The starting design was a 90-residue helical minibinder that lay with its second, third and fourth helices against a pentatricopeptide repeat superfamily protein from Rosaceae. All structures and binding effects described here were computed rather than measured, and may be mistaken.

Target sequence: MEGKKLDVNIVIYTILIEGLCIAGKIESARVLFRGLSSKGLQPNARTYNIMIKGLCIGGLTCEAEKLLTEMEEKVCSPDGYSYNIIIQGFINNNETDRAMELIQQMVERGSLRMHQLQN

Starting binder sequence: MLSEEEEVIIIEVWKEGLIKRLKKLIDELNKNPEKEEEIIKEIAYFLKSVIDIVGDNDNPALIYMFKDIVEVMVKELPEEVLIKIIKLLN

Predicted complex (target, then binder):
């Protein structure tokens, strides 16, 4: 029962975070996201992706990158969608060098996997 | 016993009432800056009540209702007010 209630509550608070991000209220979204632990809630991959996207829209690309790292450490490896969000965020914020570094990392990861499959 | 159609209608009527109450609180905030702290507390209690009801019920229609209520709130309120509301949810 408590596990189901916690899952529903993270969905509800993720909706609130998303609404704040879409409306451009990024600081409010940050405060709510960081307050989830005090409510006993663990952000899931969707929660992280929504917050990363909002940070990028708000120009907070350094924090978005830190959150991507945190997601990998606490929840799961970021997927192609997560990387696409932050790469687009870097490009839209004129941080093309950072975007190219991350793209190169993705190519190397894909190249290693494809190289291994071919071998 | 309510049909799915009757339940959706009831939730829509309830949503309209909740949105009207929220908009009234926002209007009072704009008209009465001296009562800002009091009205922000009322909005926070309103939001917490809705969150609790939606969280206590396994009903997708209530989730959609919540999304609509959130959209009104985040569009109508300035960010400094929203931060105060969010901190009161803790």
């Amino acid at each position: 029962m408590e596990g189901k209630k916690l899952d529903v509550n993270i969905v509800i608070y993720t909706i609130l975070i998303e609404g704040l991000c879409i409306a451009g209220k990024i600081e409010s979204a940050r405060v709510l996201f960081r307050g989830l632990s005090s409510k006993g809630l663990q952000p899931n991959a969707r929660t992280y992706n929504i917050m990363i996207k909002g940070l990028c829209i708000g120009g907070l690309t350094c924090e978005a990158e830190k959150l991507l790292t945190e997601m990998e450490e606490k929840v799961c490896s970021p997927d192609g969608y997560s990387y696409n969000i932050i790469i687009q965020g870097f490009i839209n914020n004129n941080e093309t060098d950072r975007a190219m570094e991350l793209i190169q990392q993705m190519v190397e990861r894909g190249s290693l996997r494809m190289h291994q499959l071919q071998n | 016993m309510l049909s799915e159609e009757e339940e959706v209608i009831i939730i829509e009527v309830w949503k309209e009432g909740l949105i009207k109450r929220l908009k009234k609180l926002i209007d009072e905030l704009n008209k009465n800056p001296e009562k800002e702290e009091e009205i922000i507390k009322e909005i926070a209690y309103f939001l917490k009540s809705v969150i609790d009801i939606v969280g206590d019920n396994d009903n997708p229609a209530l989730i959609y209702m919540f999304k609509d209520i959130v959209e009104v709130m985040v569009k109508e309120l300035p960010e400094e007010v929203l931060i105060k509301i969010i901190k009161l949810l803790n």

Binder helix 2 placed Ile51 and Val54 on target Ile12, while helix 3 laid Phe66, Val70 and Val74 along a nonpolar strip that included target Ile12, Ile15, Leu16 and Leu20. From helix 4, Glu79 hydrogen-bonded to the backbone of target Ile26, Glu27 and Ser28, and Ile86 covered target Val31 and Leu32. Each trial mutated the best binder so far, termed the parent sequence, and was judged against it.

## Trial 1: Positions 47 and 66

Leu47→Phe + Phe66→Val greatly reduced predicted binding, and no reliable complex was obtained. Phe66 had covered target Ile12 and Ile15, whereas Leu47 had only grazed target Leu16. Valine may have been too short to replace the ring, although crowding by the new phenylalanine could also have contributed.

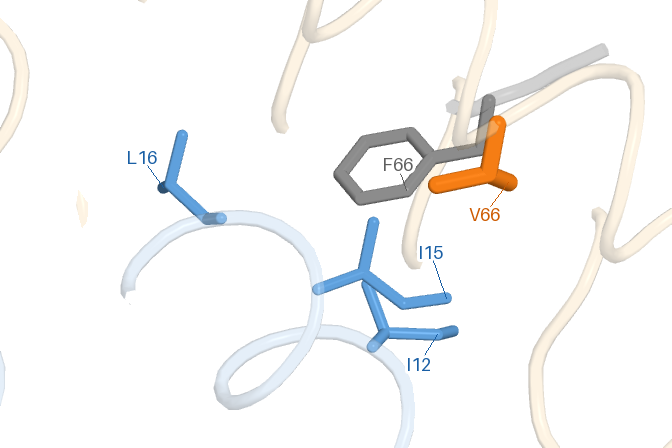
Phe66→Val beside target Ile12, Ile15 and Leu16, with the old side chain gray, the new one orange and target residues blue. Throughout, dashed lines are the polar contacts of just the one model drawn; the text counts only contacts that most of the models share.

## Trial 2: Positions 16, 51, 58 and 67

Glu16→Lys + Ile51→Met + Asp58→Asn + Lys67→Arg came out ahead in the prediction, and all four mutations were carried forward. Arg67 still lay on target Ile15 and added a salt bridge to target Glu18, despite approaching the positive target Arg46. The flexible Met51 preserved the contacts with target Ile12 and Tyr13, while binder positions 16 and 58 made little or no contact. No single mutation could be credited.

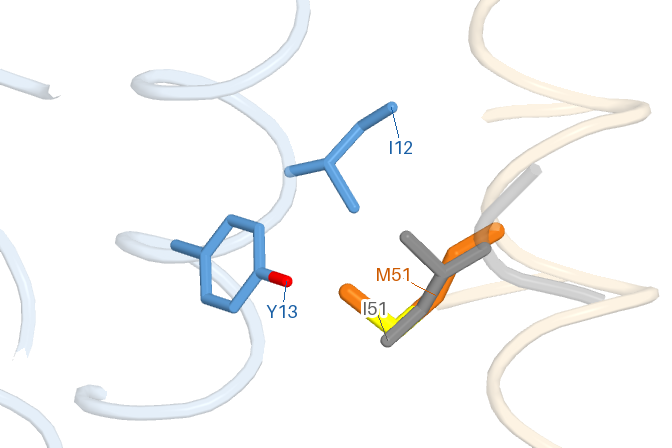
Ile51→Met beside target Ile12 and Tyr13.

## Trial 3: Positions 74, 79, 86 and 89

Predicted affinity fell sharply with Val74→Pro + Glu79→Asn + Ile86→Leu + Leu89→Val, and the binder could not be placed reliably. Val74 and Glu79 had both hydrogen-bonded to the target segment from Lys25 to Ser28. Proline probably distorted helix 3, and the shorter, neutral asparagine may have been unable to replace glutamate.

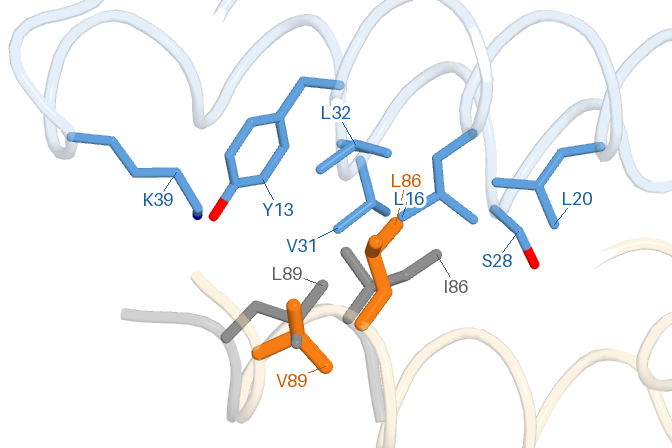
Ile86→Leu + Leu89→Val overlaid on the parent pose, with target Tyr13, Leu16, Leu20, Val31, Leu32 and Lys39.

## Trial 4: Positions 54 and 90

The Val54→Leu + Asn90→Glu variant was predicted to bind more weakly. Valine had rested on target Ile12, but the larger leucine only brushed target Val8 and Ile12. At the binder's C-terminus, a salt bridge replaced the hydrogen bond to target Lys39. One reading is that this exposed charge pair could not repay poorer packing on helix 2.

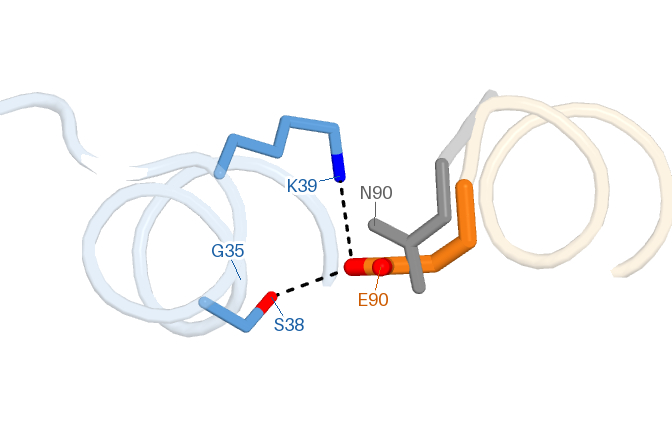
Asn90→Glu near target Gly35, Ser38 and Lys39.

## Trial 5: Positions 52 and 67

Asp52→Glu + Arg67→Lys left predicted binding essentially unchanged, and the parent sequence was retained. Lys67 stayed on target Ile15 but lost both the salt bridge to target Glu18 and the proximity to target Arg46. Since binder position 52 had no steady contact, the bridge appeared to be worth little overall, perhaps because attraction and repulsion cancelled.

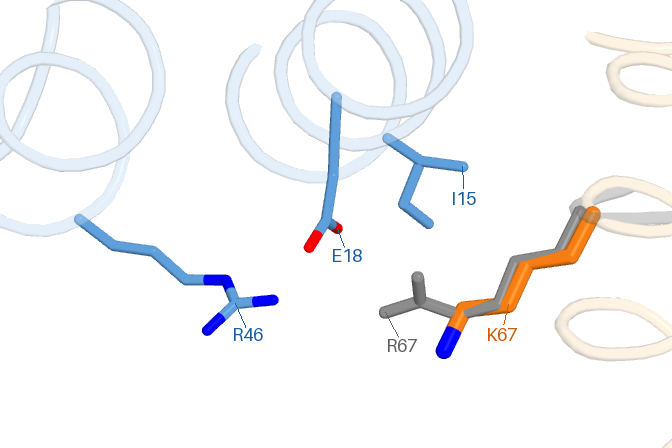
Arg67→Lys among target Ile15, Glu18 and Arg46.

## Trial 6: Positions 70 and 89

Val70→Thr + Leu89→Gln was far inferior by the score. Thr70 still met target Leu16 and Gln89 gained a backbone hydrogen bond to target Lys39, but binder Ile63 lost contact with target Ile15. Threonine resembles valine in shape, so burying its hydroxyl against a nonpolar surface was a plausible cost, though inseparable from the loss of Leu89.

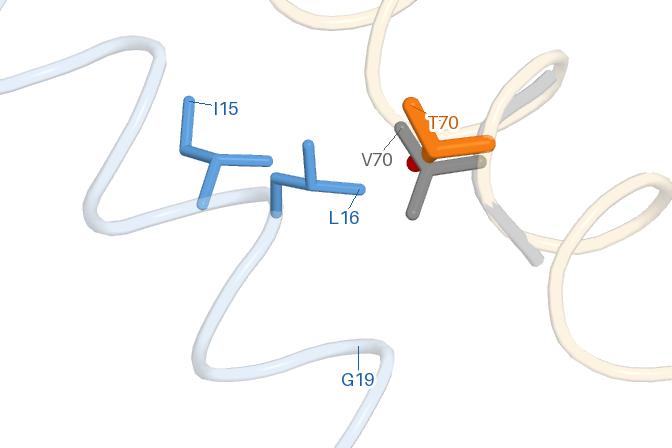
Val70→Thr facing target Ile15, Leu16 and Gly19.

## Trial 7: Positions 55, 74, 82 and 86

Gly55→Asp + Val74→Ile + Leu82→Lys + Ile86→Ala came out far behind in the prediction, with no well-defined binding mode. Leu82 had leaned on target Lys25, and Ile86 on target Ser28, Val31 and Leu32. Placing lysine beside lysine while shortening a hydrophobic side chain could have undermined helix 4, and the bulkier Ile74 may have added crowding.

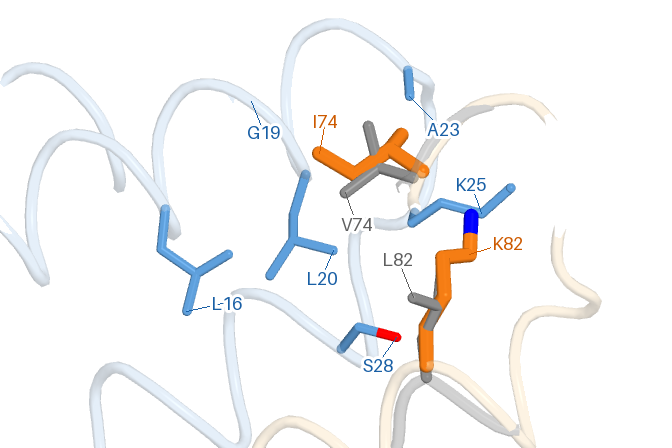
Val74→Ile + Leu82→Lys overlaid on the parent pose, with target Gly19, Leu20, Ala23 and Lys25.

## Trial 8: Positions 51, 75, 82 and 86

With Met51→Glu + Lys75→Arg + Leu82→Val + Ile86→Met, predicted affinity fell steeply and the binder's placement became uncertain. Met51 had covered target Ile12 and Tyr13, where a carboxylate would probably shed water without finding a compensating charge. Reshaping two packing residues of helix 4 may have compounded this, whereas Lys75 had been peripheral.

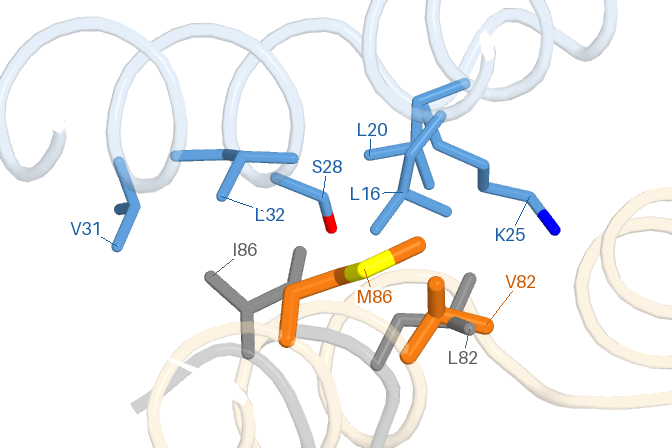
Leu82→Val + Ile86→Met overlaid on the parent pose, with target Leu20, Lys25, Ser28, Val31 and Leu32.

## Trial 9: Positions 55 and 66

Gly55→Leu + Phe66→Met was predicted to bind much more weakly. Leu55 gained packing on target Lys5, Val8, Asn9 and Ile12, and binder Leu47 reached target Leu16. However, Met66 met target Leu16 instead of Ile12 and Ile15, and binder Ile63 and Asn90 parted from target Ile15 and Lys39, respectively. The added contacts apparently could not make up for those lost, including the aromatic ring's.

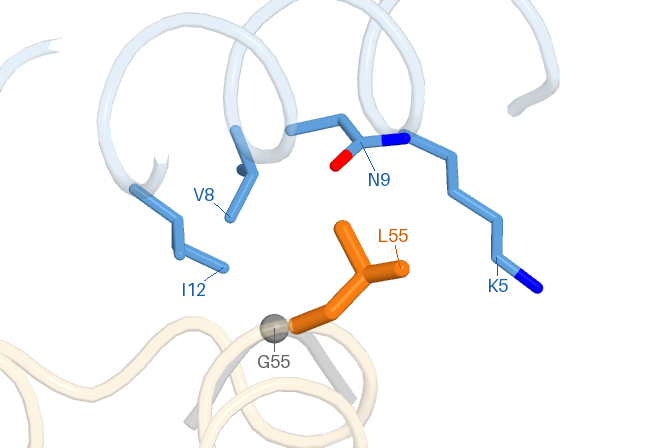
Gly55→Leu beside target Lys5, Val8, Asn9 and Ile12.

## Trial 10: Positions 27 and 61

Asp27→Lys + Ala61→Phe came out about level in the prediction and was not kept. Neither binder position, on helices 1 and 3 respectively, touched the target consistently before or after. This probably explained why a charge reversal and a large gain in bulk were tolerated.

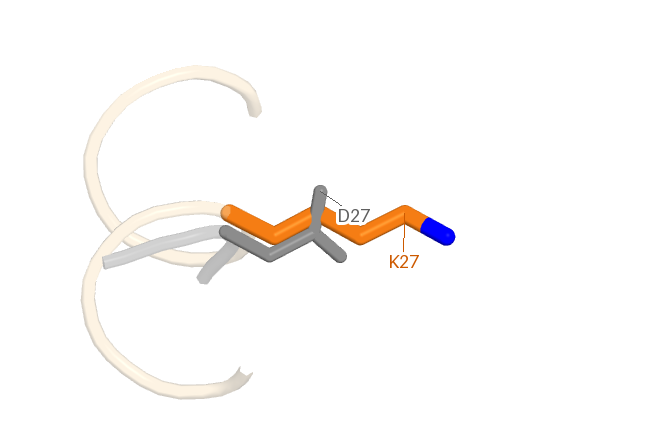
Asp27→Lys, with no target residue close enough to be drawn.

## Trial 11: Positions 52, 67, 70 and 83

Predicted binding was greatly reduced by Asp52→Arg + Arg67→Tyr + Val70→Ile + Ile83→Tyr. Tyr67 exchanged the salt bridge to target Glu18 for a hydrogen bond, and Ile70 remained on target Leu16. Tyr83 reached target Val31, but binder Lys87 lost that contact, and Glu79 lost its bond to target Ile26 and its packing on target Glu27. The larger side chains may have shifted helix 4.

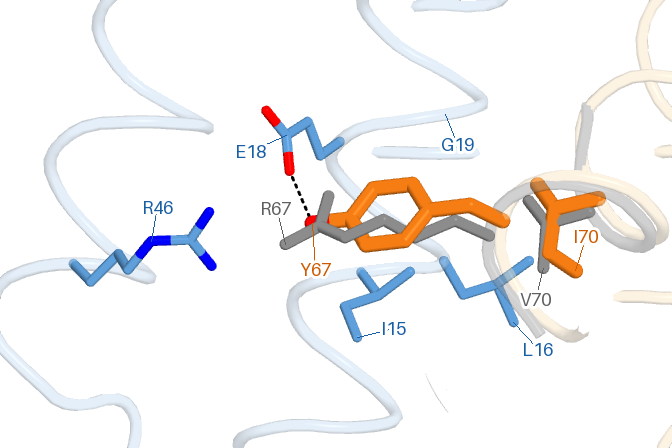
Arg67→Tyr + Val70→Ile near target Ile15, Leu16, Glu18, Gly19 and Arg46.

## Trial 12: Positions 5 and 74

Predicted affinity rose with Glu5→Lys + Val74→Ala, which became the parent sequence. Ala74 gave up valine's contacts with target Gly19 and Ala23 but kept target Leu20 and the backbone hydrogen bond to target Lys25. Binder Phe66 now also reached target Leu16, and Val70 reached target Gly19. The smaller side chain may have let helix 3 settle closer, although an indirect effect of Lys5, outside the interface, was not excluded.

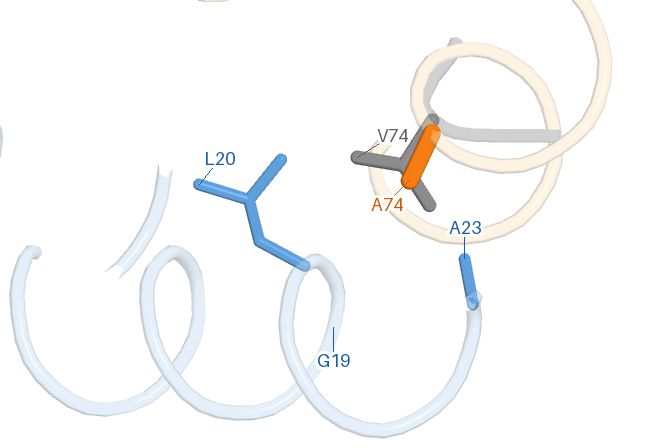
Val74→Ala facing target Gly19, Leu20 and Ala23.

## Trial 13: Positions 55 and 83

Gly55→Arg + Ile83→Leu was roughly equal by the score and was not carried forward. Arg55 lay against target Val8 and Ile12 and hydrogen-bonded to target Asn9, while Leu83 kept isoleucine's partners. Binder Glu79 gained a hydrogen bond to target Ser28, but Met51 and Phe66 left target Leu16, and Lys87 left target Val31. Gains and losses may have balanced.

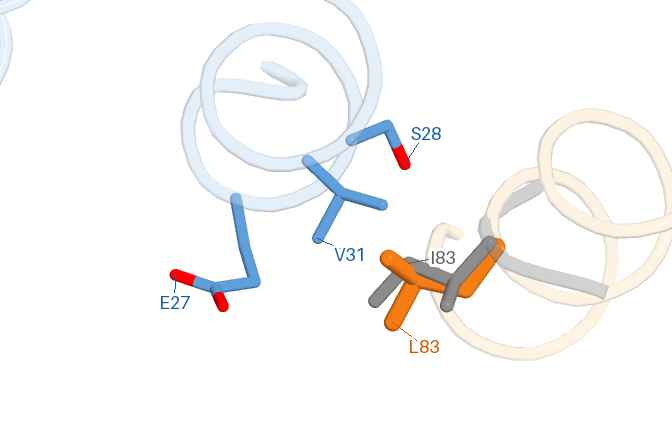
Ile83→Leu beside target Glu27, Ser28 and Val31.

## Trial 14: Positions 75 and 79

Lys75→Ala + Glu79→Pro caused a large fall in predicted affinity. Binder position 75 remained marginal, but Pro79 kept only the contact with target Lys25, forfeiting the hydrogen bonds to the backbone of target Ile26, Glu27 and Ser28. Those residues begin a helix, whose free amide groups suit a carboxylate, so loss of this cap was the likeliest cause.

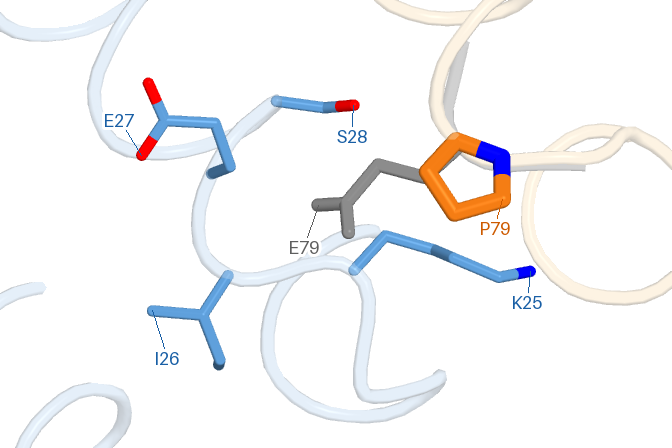
Glu79→Pro beside target Lys25, Ile26, Glu27 and Ser28.

## Trial 15: Positions 56, 63, 67 and 79

Asp56→Tyr + Ile63→Arg + Arg67→Leu + Glu79→Tyr was greatly inferior by the score and gave no dependable complex. Tyr79 lacked the capping carboxylate, and Arg63 put a charge where isoleucine had met target Ile15. Either seemed a likelier cause than the loss of Asp56 or Arg67, which only skimmed the target in this parent sequence.

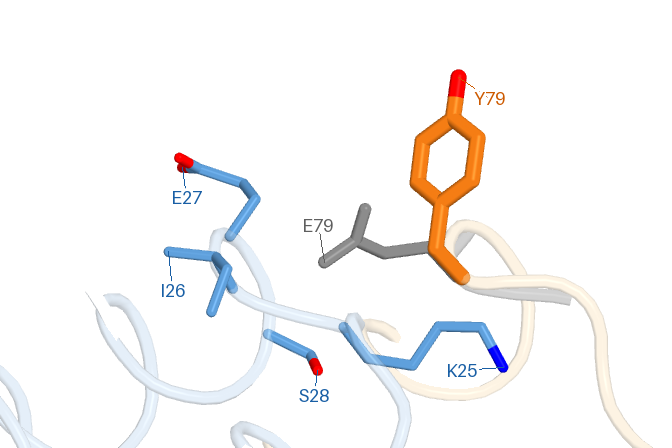
Glu79→Tyr overlaid on the parent pose, with target Lys25, Ile26, Glu27 and Ser28.

## Trial 16: Positions 47, 51, 63 and 87

Leu47→Lys + Met51→Glu + Ile63→Val + Lys87→Leu came out far behind in the prediction, leaving the binding mode unresolved. Met51 had spanned target Ile12, Tyr13 and Leu16, with Leu47 at the edge of that patch. As in trial 8, charge on this nonpolar surface was a reasonable suspect, though other mutations again accompanied it.

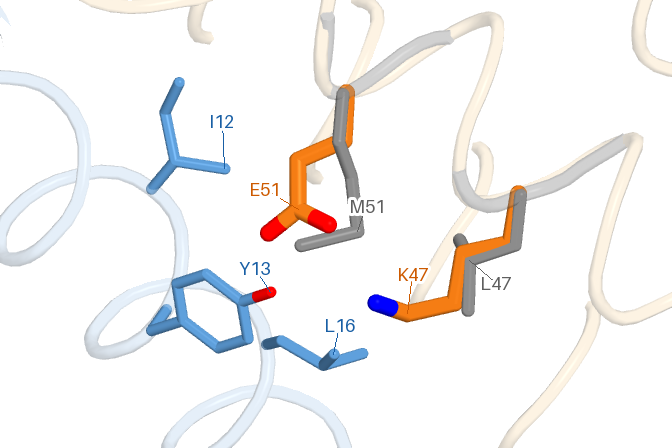
Leu47→Lys + Met51→Glu overlaid on the parent pose, with target Ile12, Tyr13 and Leu16.

## Trial 17: Positions 52 and 66

Asp52→Glu + Phe66→Ser severely reduced predicted binding, and no convincing arrangement emerged. Phe66 had bridged target Ile12, Ile15 and Leu16, a surface that a small, polar serine could hardly cover. Because Asp52→Glu lay outside the interface and had been tolerated in trial 5, removal of the ring was probably responsible.

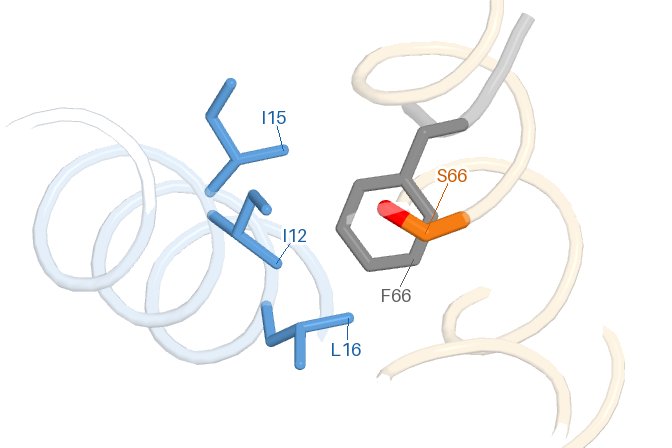
Phe66→Ser facing target Ile12, Ile15 and Leu16.

## Trial 18: Positions 51, 54, 67 and 79

The Met51→Trp + Val54→Ile + Arg67→His + Glu79→Leu variant was predicted to bind far more weakly and could not be positioned with confidence. A leucine side chain cannot accept the hydrogen bonds that Glu79 had received from the target backbone. Tryptophan and isoleucine may also have overfilled the space around target Ile12.

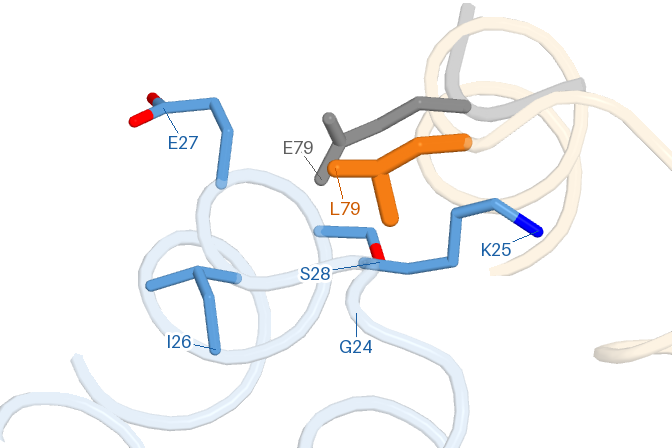
Glu79→Leu overlaid on the parent pose, with target Gly24, Lys25, Ile26, Glu27 and Ser28.

## Trial 19: Positions 11 and 55

Ile11→Ala + Gly55→Arg improved predicted binding, and both mutations were kept. Where glycine had scarcely reached the target, arginine extended over target Val8 and Asn9 and hydrogen-bonded to the latter, although binder Met51 lost target Leu16. Ala11 made no steady contact. The arginine's reach plausibly helped, but it had brought no net gain in trial 13, so either Ile83→Leu had offset it there or Ile11→Ala contributed here.

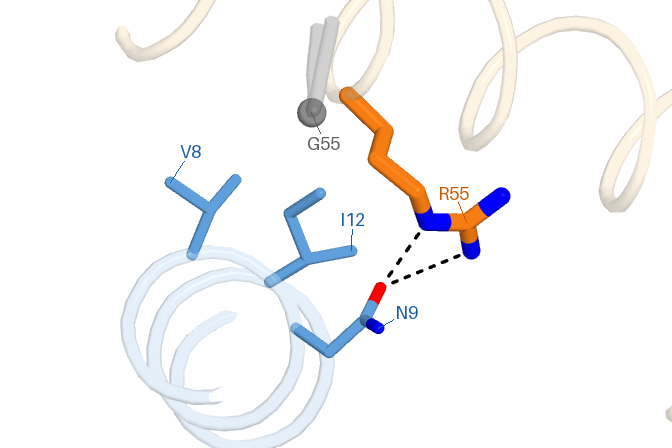
Gly55→Arg beside target Val8, Asn9 and Ile12.

## What the predictions favored

The design from trial 19 was the best overall and was predicted to bind far more tightly than the starting design. It carried Glu5→Lys + Ile11→Ala + Glu16→Lys + Ile51→Met + Gly55→Arg + Asp58→Asn + Lys67→Arg + Val74→Ala.

Final binder sequence: MLSEKEEVIIAEVWKKGLIKRLKKLIDELNKNPEKEEEIIKEIAYFLKSVMDIVRDNNNPALIYMFRDIVEVMAKELPEEVLIKIIKLLN

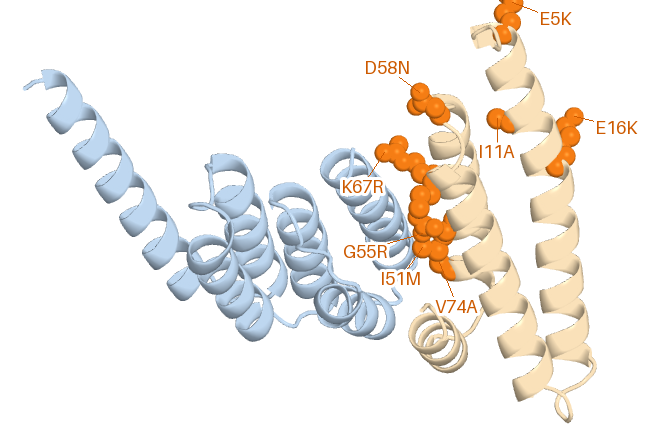
The final complex, with the target pale blue, the binder pale orange and side chains that differ from the start as orange spheres.

The predictions favored close hydrophobic cover of the target strip from Ile12 to Leu20. On the binder, this meant an aromatic Phe66 surrounded by Met51, Ile63 and the compact Val54 and Val70, with a small alanine at position 74. They also favored Glu79 as a cap for the backbone of target Ile26 to Ser28, supported by nonpolar Leu82 and Ile86, the latter reaching target Val31 and Leu32. Long basic side chains suited the rim, with Arg55 reaching target Asn9 and either arginine or lysine serving at binder position 67.

Every variant that replaced binder Phe66 or Glu79 came out far behind in the prediction, as did those with charge at positions 47, 51, 63 or 82, a hydroxyl at 70 or proline at 74. Since mutations always came in combination, these assignments remained inferences, firmest where they recurred. The predictions favored keeping the aromatic center and the carboxylate cap, and avoiding added bulk or polarity that would disturb either.